# Changing a nanobody against a DUF4440 domain-containing protein

Our target is a DUF4440 domain-containing protein from unclassified Acidobacteriota.

Target sequence: MLTAKRAAVASTLLILGFITGLGARLPGQGKRDPTLEQLAREFAAAYTARDASKVAAFYADRAVVMPPDMPMVQGRENIEAYYLQGFAQSEGTLRLQPMESVIAGSSAYEAGTSSLVSVRGTGESAGKYVVVYERVRNEWKIVYDIFNNDPPVSR

Starting nanobody, numbered sequentially along the chain: QVQLQQSGGGLVQAGGSLRLSCAASGRLSSRSAVGWFRQAPGKEREFVGGIVWSNGFTTYADSVRGRFTISRDDAKATVYLQMNSLKPEDTAVYYCATTPYEHVFRSSSYYDIWGQGTQVTVSS

Predicted structure:
């Protein structure tokens, strides 16, 4: 049986990862930093606009995206190409719901849940993410981004 | 194990057309993609375009968009590269390659099985 769940994986979520060297926190019990929440909103807007160049600009030059079921995507140029292809194969509004974010010096992280809400139908796919930021020339840039999908609701 | 056998190619005048074929001798999984690359003498190998096997999604390099079309024949396990409005700068050895992932990578390093290459020469 060639049961592939790839379509859901490839089309759902392209999201952020974190550095955990700032000390562990229980999920859903940390504070949310307003600066990082604003960055998440801006990322989601660029993603929803399907502007691969703007989405890629959130990443550092040597950033790494870790999508489910495929190799890591390394470097901003490859990340932009990754989003270009993803946008051509999916549709919908990306929503990010940060659970926790922490800034510690020049490093930061955010963990949360995500959804991609279809504009053509009533469908919604859900997932979760961790994103790690570093301060680069006075801007927060993503250095690691890991995400994966929740299983679909039983159909 | 999959092997790729290429065919087509040759000499054509500028403005002409050619169709390249890339036939798999084994089963391509629905989790694979096929990429086309080309390499001109003295230049690095460059991405031309590719197709995701499971859903038929295609993508192209800017230099060929609108002139080249990639299609597939599931029954023959074959991918085609239709090249129209050919220019002298399209002269190169063309390679097809597969990756086990459902994504067309632009970097050749993600492809582990390669066809033997097919020369395309476009005269002015």
């Amino acid at each position: 049986m060639l049961t592939a769940k790839r379509a859901a994986v490839a089309s759902t979520l392209l999201i952020l990862g974190f550095i955990t060297g700032l000390g562990a926190r229980l999920p859903g019990q940390g504070k949310r930093d307003p600066t990082l929440e604003q960055l998440a909103r801006e990322f989601a807007a660029a993603y929803t606009a399907r502007d691969a160049s703007k989405v890629a600009a959130f990443y550092a030059d040597r950033a790494v995206v870790m999508p489910p079921d495929m190799p890591m995507v390394q470097g901003r140029e490859n990340i932009e190409a990754y989003y270009l292809q993803g946008f051509a194969q999916s549709e919908g509004t990306l929503r990010l719901q940060p659970m926790e974010s922490v800034i510690a010096g020049s490093s930061a992280y955010e963990a949360g849940t995500s959804s991609l809400v279809s504009v053509r139908g009533t469908g919604e796919s859900a997932g979760k993410y961790v994103v790690v930021y570093e301060r680069v020339r006075n801007e927060w840039k993503i250095v690691y981004d890991i995400f994966n999908n929740d299983p679909p609701v039983s159909r | 194990q999959v092997q790729l056998q290429q065919s087509g190619g040759g000499l054509v005048q500028a403005g002409g057309s050619l169709r390249l074929s890339c036939a798999a001798s084994g089963r391509l999984s629905s989790r694979s993609a096929v990429g086309w690359f080309r390499q001109a003498p003295g230049k690095e190998r460059e991405f031309v375009g590719g197709i995701v096997w499971s859903n038929g999604f295609t993508t192209y390099a800017d230099s060929v968009r609108g002139r080249f079309t990639i299609s597939r024949d599931d029954a023959k396990a074959t991918v085609y590269l239709q090249m129209n409005s050919l220019k002298p700068e399209d002269t190169a050895v063309y390679y097809c390659a597969t990756t086990p992932y459902e994504h067309v990578f632009r970097s050749s390093s993600y492809y582990d099985i390669w066809g033997q290459g097919t020369q395309v020469t476009v005269s002015s």

Every structure and outcome here comes from a computed prediction, not a measurement.

## V to I at 52, Y to K at 101, F to V at 105

We begin with three changes to the binder: V to I at position 52, Y to K at 101 and F to V at 105. The variant comes out far behind its parent, the starting design, in the prediction. In the parent, V52 only grazes the target, while Y101 and F105 in CDR3 rest against target M70 and P71. Losing both rings may be why the variant cannot be placed reliably.

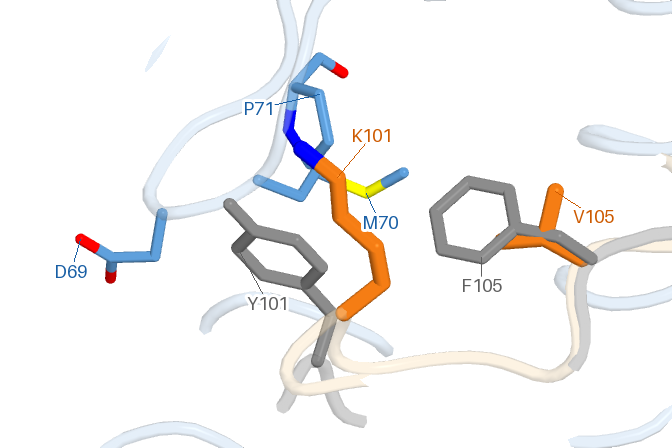
Y to K at 101 and F to V at 105 on the parent's pose, with old side chains gray, new ones orange, and target D69, M70 and P71 blue. The close-ups each come from a single predicted structure, whose polar contacts are dashed; the discussion ignores those that don't recur across predictions.

## Y to H at 101

Next, Y to H at position 101 alone falls behind in the prediction. H keeps a ring, but a smaller, more polar one, which probably covers the nonpolar target M70 and P71 less well. Its own contacts are uncertain.

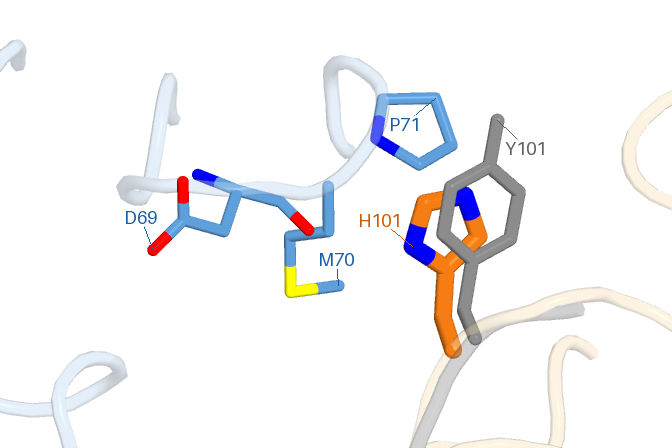
Y to H at 101, beside target D69, M70 and P71.

## S to G at 30, S to L at 54, N to V at 55

Now we change S to G at position 30, S to L at 54 and N to V at 55. The prediction puts this behind the parent. Neither S has a lasting target contact, but N55 in CDR2 hydrogen bonds to target Q89, which a V side chain cannot do. That may contribute, though we have no dependable pose to check.

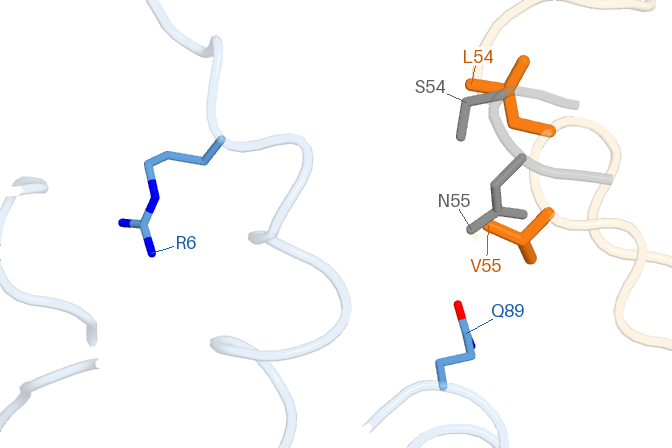
N to V at 55 and S to L at 54, with target R6 and Q89.

## Y to R at 101

With Y to R at position 101, the design lands far behind in the prediction. A flexible, charged side chain replaces the ring against target M70 and P71, and no clear pose emerges. This patch seems to prefer a broad aromatic face.

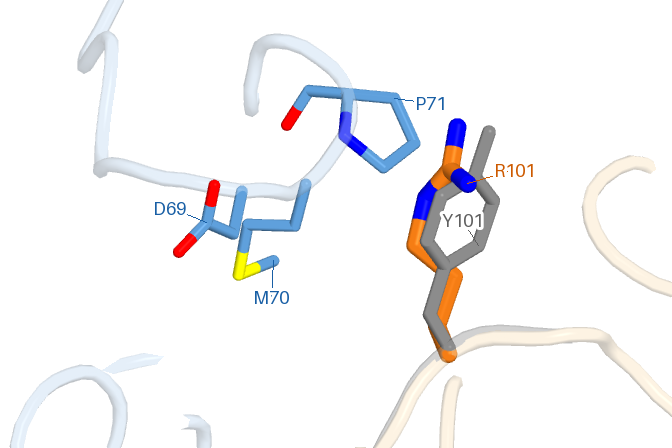
Y to R at 101 on the parent's pose, near target D69, M70 and P71.

## R to L at 27, Y to Q at 101, V to T at 104

Changing R to L at position 27, Y to Q at 101 and V to T at 104 leaves us far behind in the prediction, with an unsettled pose. Binder R27 has no regular partner, and V104 bonds to target Q85 through its backbone, which T also has. The missing ring at 101 is therefore the likeliest cause.

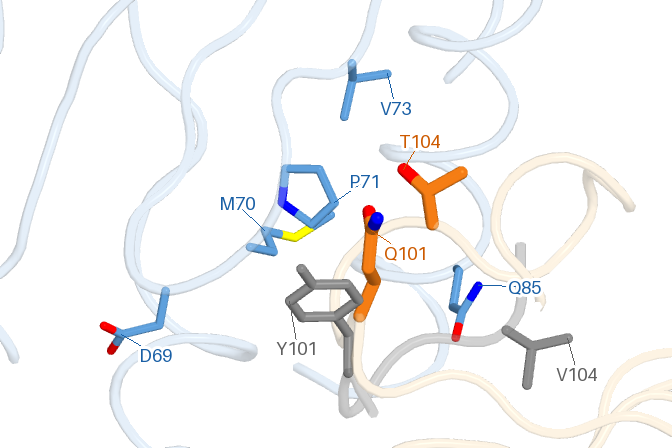
Y to Q at 101 and V to T at 104 on the parent's pose, with target M70, P71 and Q85.

## Y to W at 101, E to S at 102, R to V at 106

This step combines Y to W at position 101, E to S at 102 and R to V at 106. It comes out ahead in the prediction and becomes the parent, carrying all three changes forward.

W101 keeps the contact with target M70 and P71, using a larger ring. Position 102 has no consistent contact before or after. Where R106 only brushes target A81, the compact V106 settles against E77, N78 and A81 on the target's helix. Binder S107 also gains a hydrogen bond to target N78, and Y110 gains one to the backbone of target Q74. The loop appears better seated, but we cannot credit any one change.

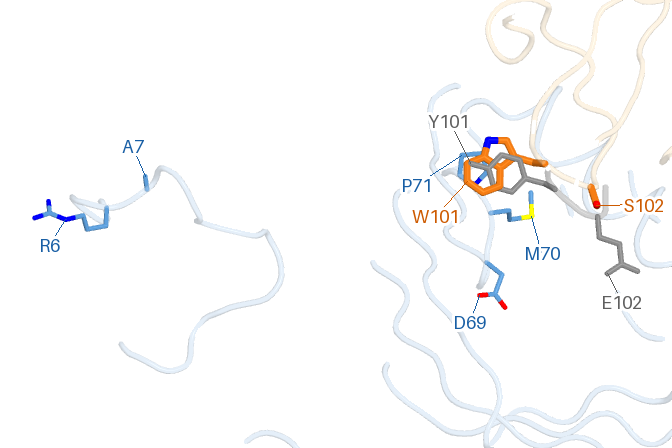
Y to W at 101 and E to S at 102, with target R6, A7, D69, M70 and P71.

## F to L at 105

On this parent, F to L at position 105 drops far behind in the prediction. F105 lies against target M70 and P71, and with L the binder has no trustworthy placement. Since L is also hydrophobic, the ring's size or flatness probably matters.

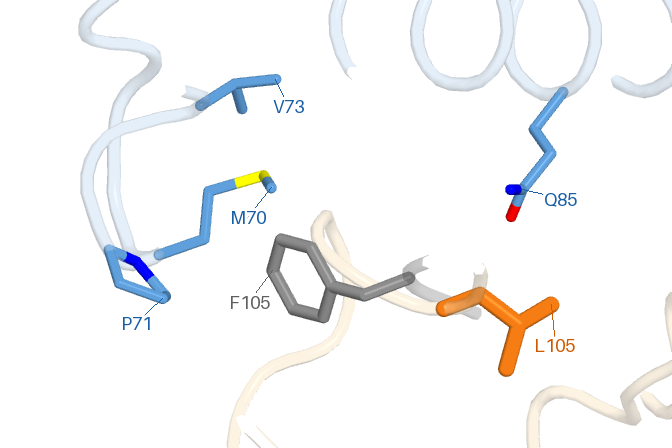
F to L at 105 on the parent's pose, among target M70, P71, V73 and Q85.

## H to F at 103

H to F at position 103 comes out about level in the prediction. Either ring nestles against target M70, Y82 and Q85, suggesting that shape counts here more than H's polar atoms. Elsewhere, binder S107 loses its bond to target N78. The parent keeps H.

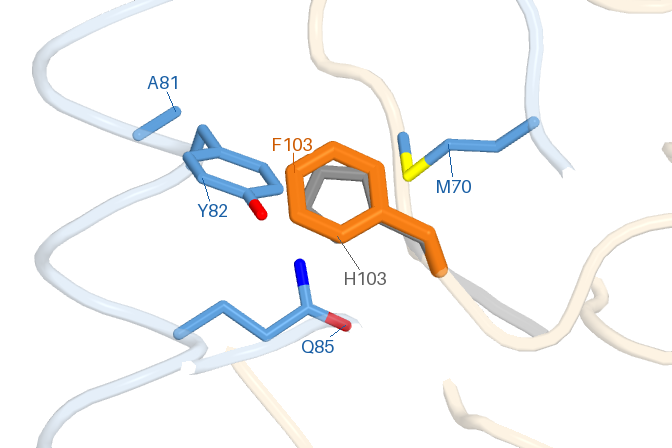
H to F at 103, with the parent laid onto the new pose, beside target M70, A81, Y82 and Q85.

## R to H at 31, N to M at 55, V to I at 106

Take R to H at position 31, N to M at 55 and V to I at 106. Together they finish far behind in the prediction. In the parent, R31 skims target D69, N55 bonds to target Q89, and V106 fits against the helix. The larger I might crowd that fit, but without a reliable pose the cause stays open.

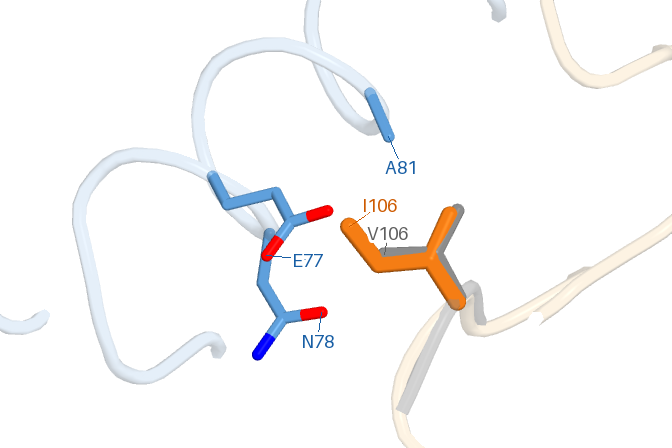
V to I at 106 on the parent's pose, facing target E77, N78 and A81.

## N to R at 55, F to L at 105, Y to I at 110

Here we have N to R at position 55, F to L at 105 and Y to I at 110. The predicted result is far behind, its pose unresolved. L105 is already costly alone. We therefore learn little about replacing N55, or Y110, which leans on target P71 and bonds to the backbone of M72 and Q74.

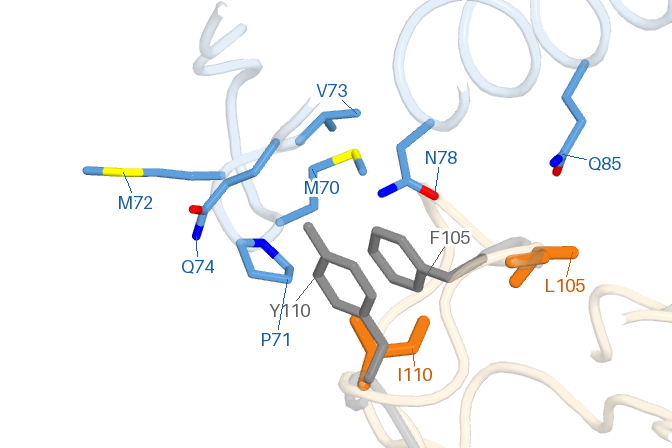
Y to I at 110 and F to L at 105 on the parent's pose, along target M70 through Q74.

## F to H at 57, V to L at 106, Y to H at 110

F to H at position 57, V to L at 106 and Y to H at 110 put the design far behind in the prediction. All three alter contact sites: binder F57 covers target Q85, A88 and Q89, V106 meets the helix around N78, and Y110 holds the target's loop. The smaller H rings may not reach their partners, but the new geometry is too uncertain to say.

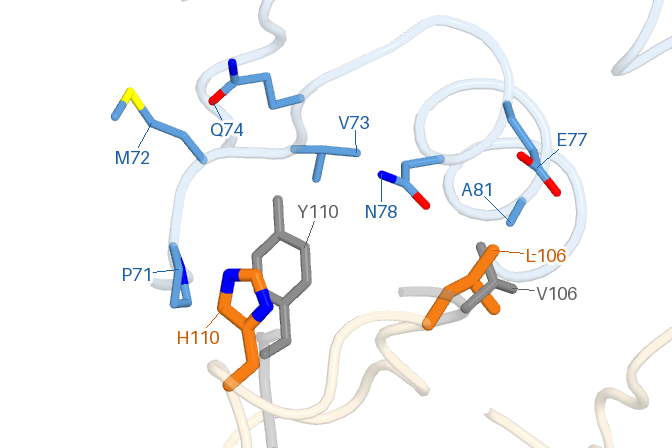
Y to H at 110 and V to L at 106, with target P71, M72, Q74, E77, N78 and A81.

## N to S at 55, H to K at 103, Y to H at 110

Now come N to S at position 55, H to K at 103 and Y to H at 110. This variant trails far behind in the prediction and has no convincing pose. K puts a charge where both H and F fit against target M70 and Y82. The shorter S55 and H110 may also miss their hydrogen bonds, so the blame could be shared.

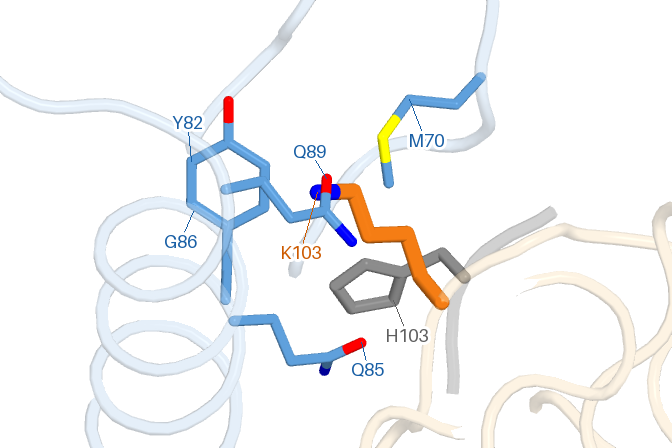
H to K at 103, near target M70, Y82 and Q85.

## N to F at 55, V to I at 104, S to P at 107

For N to F at position 55, V to I at 104 and S to P at 107, the prediction is far behind the parent. Neither F nor P can make the side-chain hydrogen bonds to target Q89 and N78, and P also restricts the backbone. These are plausible costs, though the variant's contacts remain unknown.

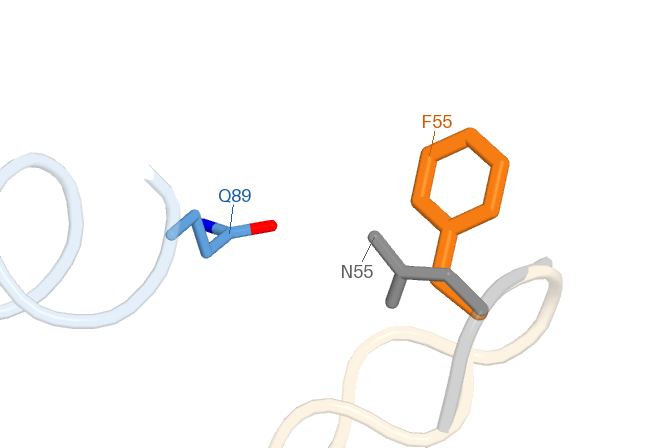
N to F at 55 on the parent's pose, next to target Q89.

## W to Y at 101, H to F at 103, V to R at 106

We next change W to Y at position 101, H to F at 103 and V to R at 106, and come out behind in the prediction. Both rings keep their partners, and Y101 also reaches target D69. R106, however, loses hold of the helix, and binder S107 loses its bond to target N78. Since F103 alone is about neutral, the pairing of W101 and V106 seems valuable, though we cannot separate the two.

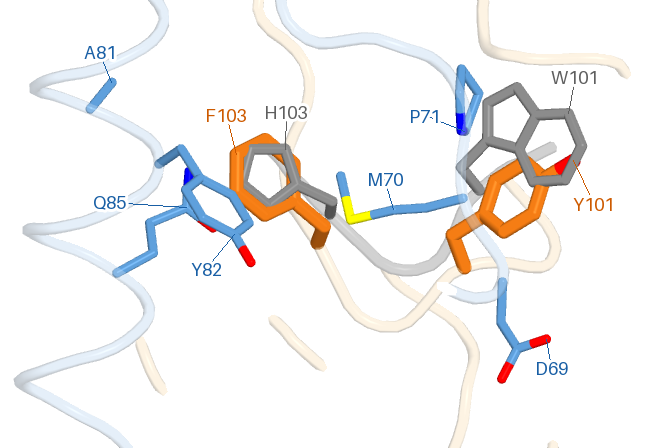
H to F at 103 and W to Y at 101, with target D69, M70, P71, Y82 and Q85.

## Y to D at 110

By itself, Y to D at position 110 sends the design far behind in the prediction, with no secure placement. The short, charged D probably can neither cover target P71 nor reproduce Y's bonds to the backbone of M72 and Q74.

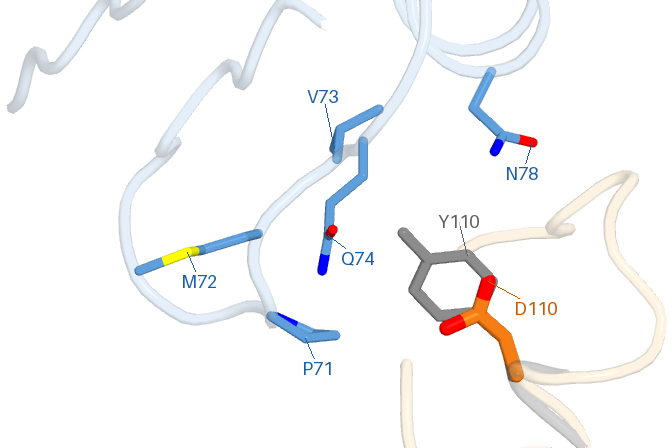
Y to D at 110 on the parent's pose, beside target P71, M72 and Q74.

## S to T at 107

S to T at position 107 comes out far ahead in the prediction, and the change is kept. T preserves the hydrogen bond to target N78, and the backbone of binder V106 now bonds to N78 too. The added methyl group may steady the loop in a shape that suits this residue. Meanwhile, binder N55 and F57 lose contact with target Q89, and V106 with target A81, so contacts alone do not explain the size of the gain.

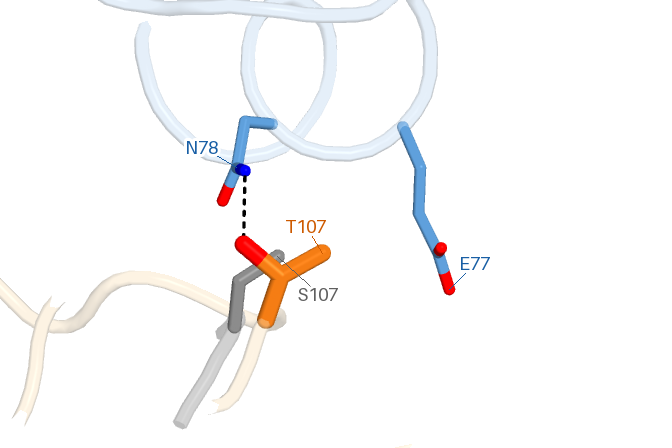
S to T at 107, beside target E77 and N78.

## The resulting design

The best design overall carries Y to W at position 101, E to S at 102, R to V at 106 and S to T at 107. It stands far ahead of the start in the prediction, with a confidently modelled interface.

Final sequence: QVQLQQSGGGLVQAGGSLRLSCAASGRLSSRSAVGWFRQAPGKEREFVGGIVWSNGFTTYADSVRGRFTISRDDAKATVYLQMNSLKPEDTAVYYCATTPWSHVFVTSSYYDIWGQGTQVTVSS

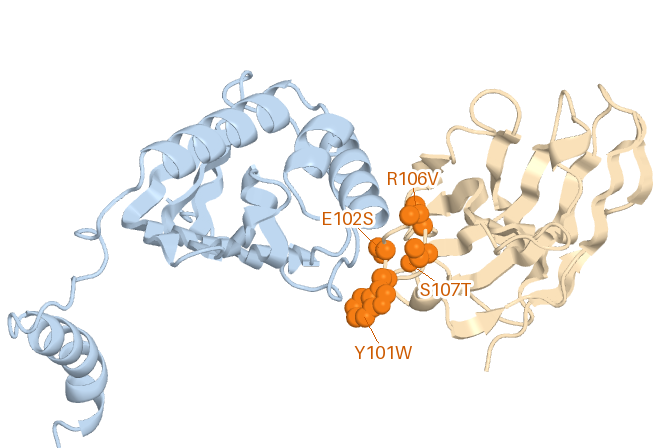
The whole final complex, with the target pale blue, the binder pale orange and the side chains that differ from the start as orange spheres.

## What this target wants

The predictions favor aromatic rings from CDR3 around target M70 and P71: W or Y at binder position 101, H or F at 103, F at 105, and Y at 110, which also bonds to the target's backbone.

Along the target's helix, they favor T over S at 107, bonding to N78, with a compact V at 106 in the best combination. Binder F57 and the backbone of V104 engage target Q85, while the bond from N55 to target Q89 appears dispensable in the final design.

They disfavor giving up the large rings at 101, 105 and 110, even for hydrophobic L at 105. Larger residues at 106, K at 103, P at 107 and replacements at 55, 57 or 104 also fare poorly, but we see those only alongside other changes.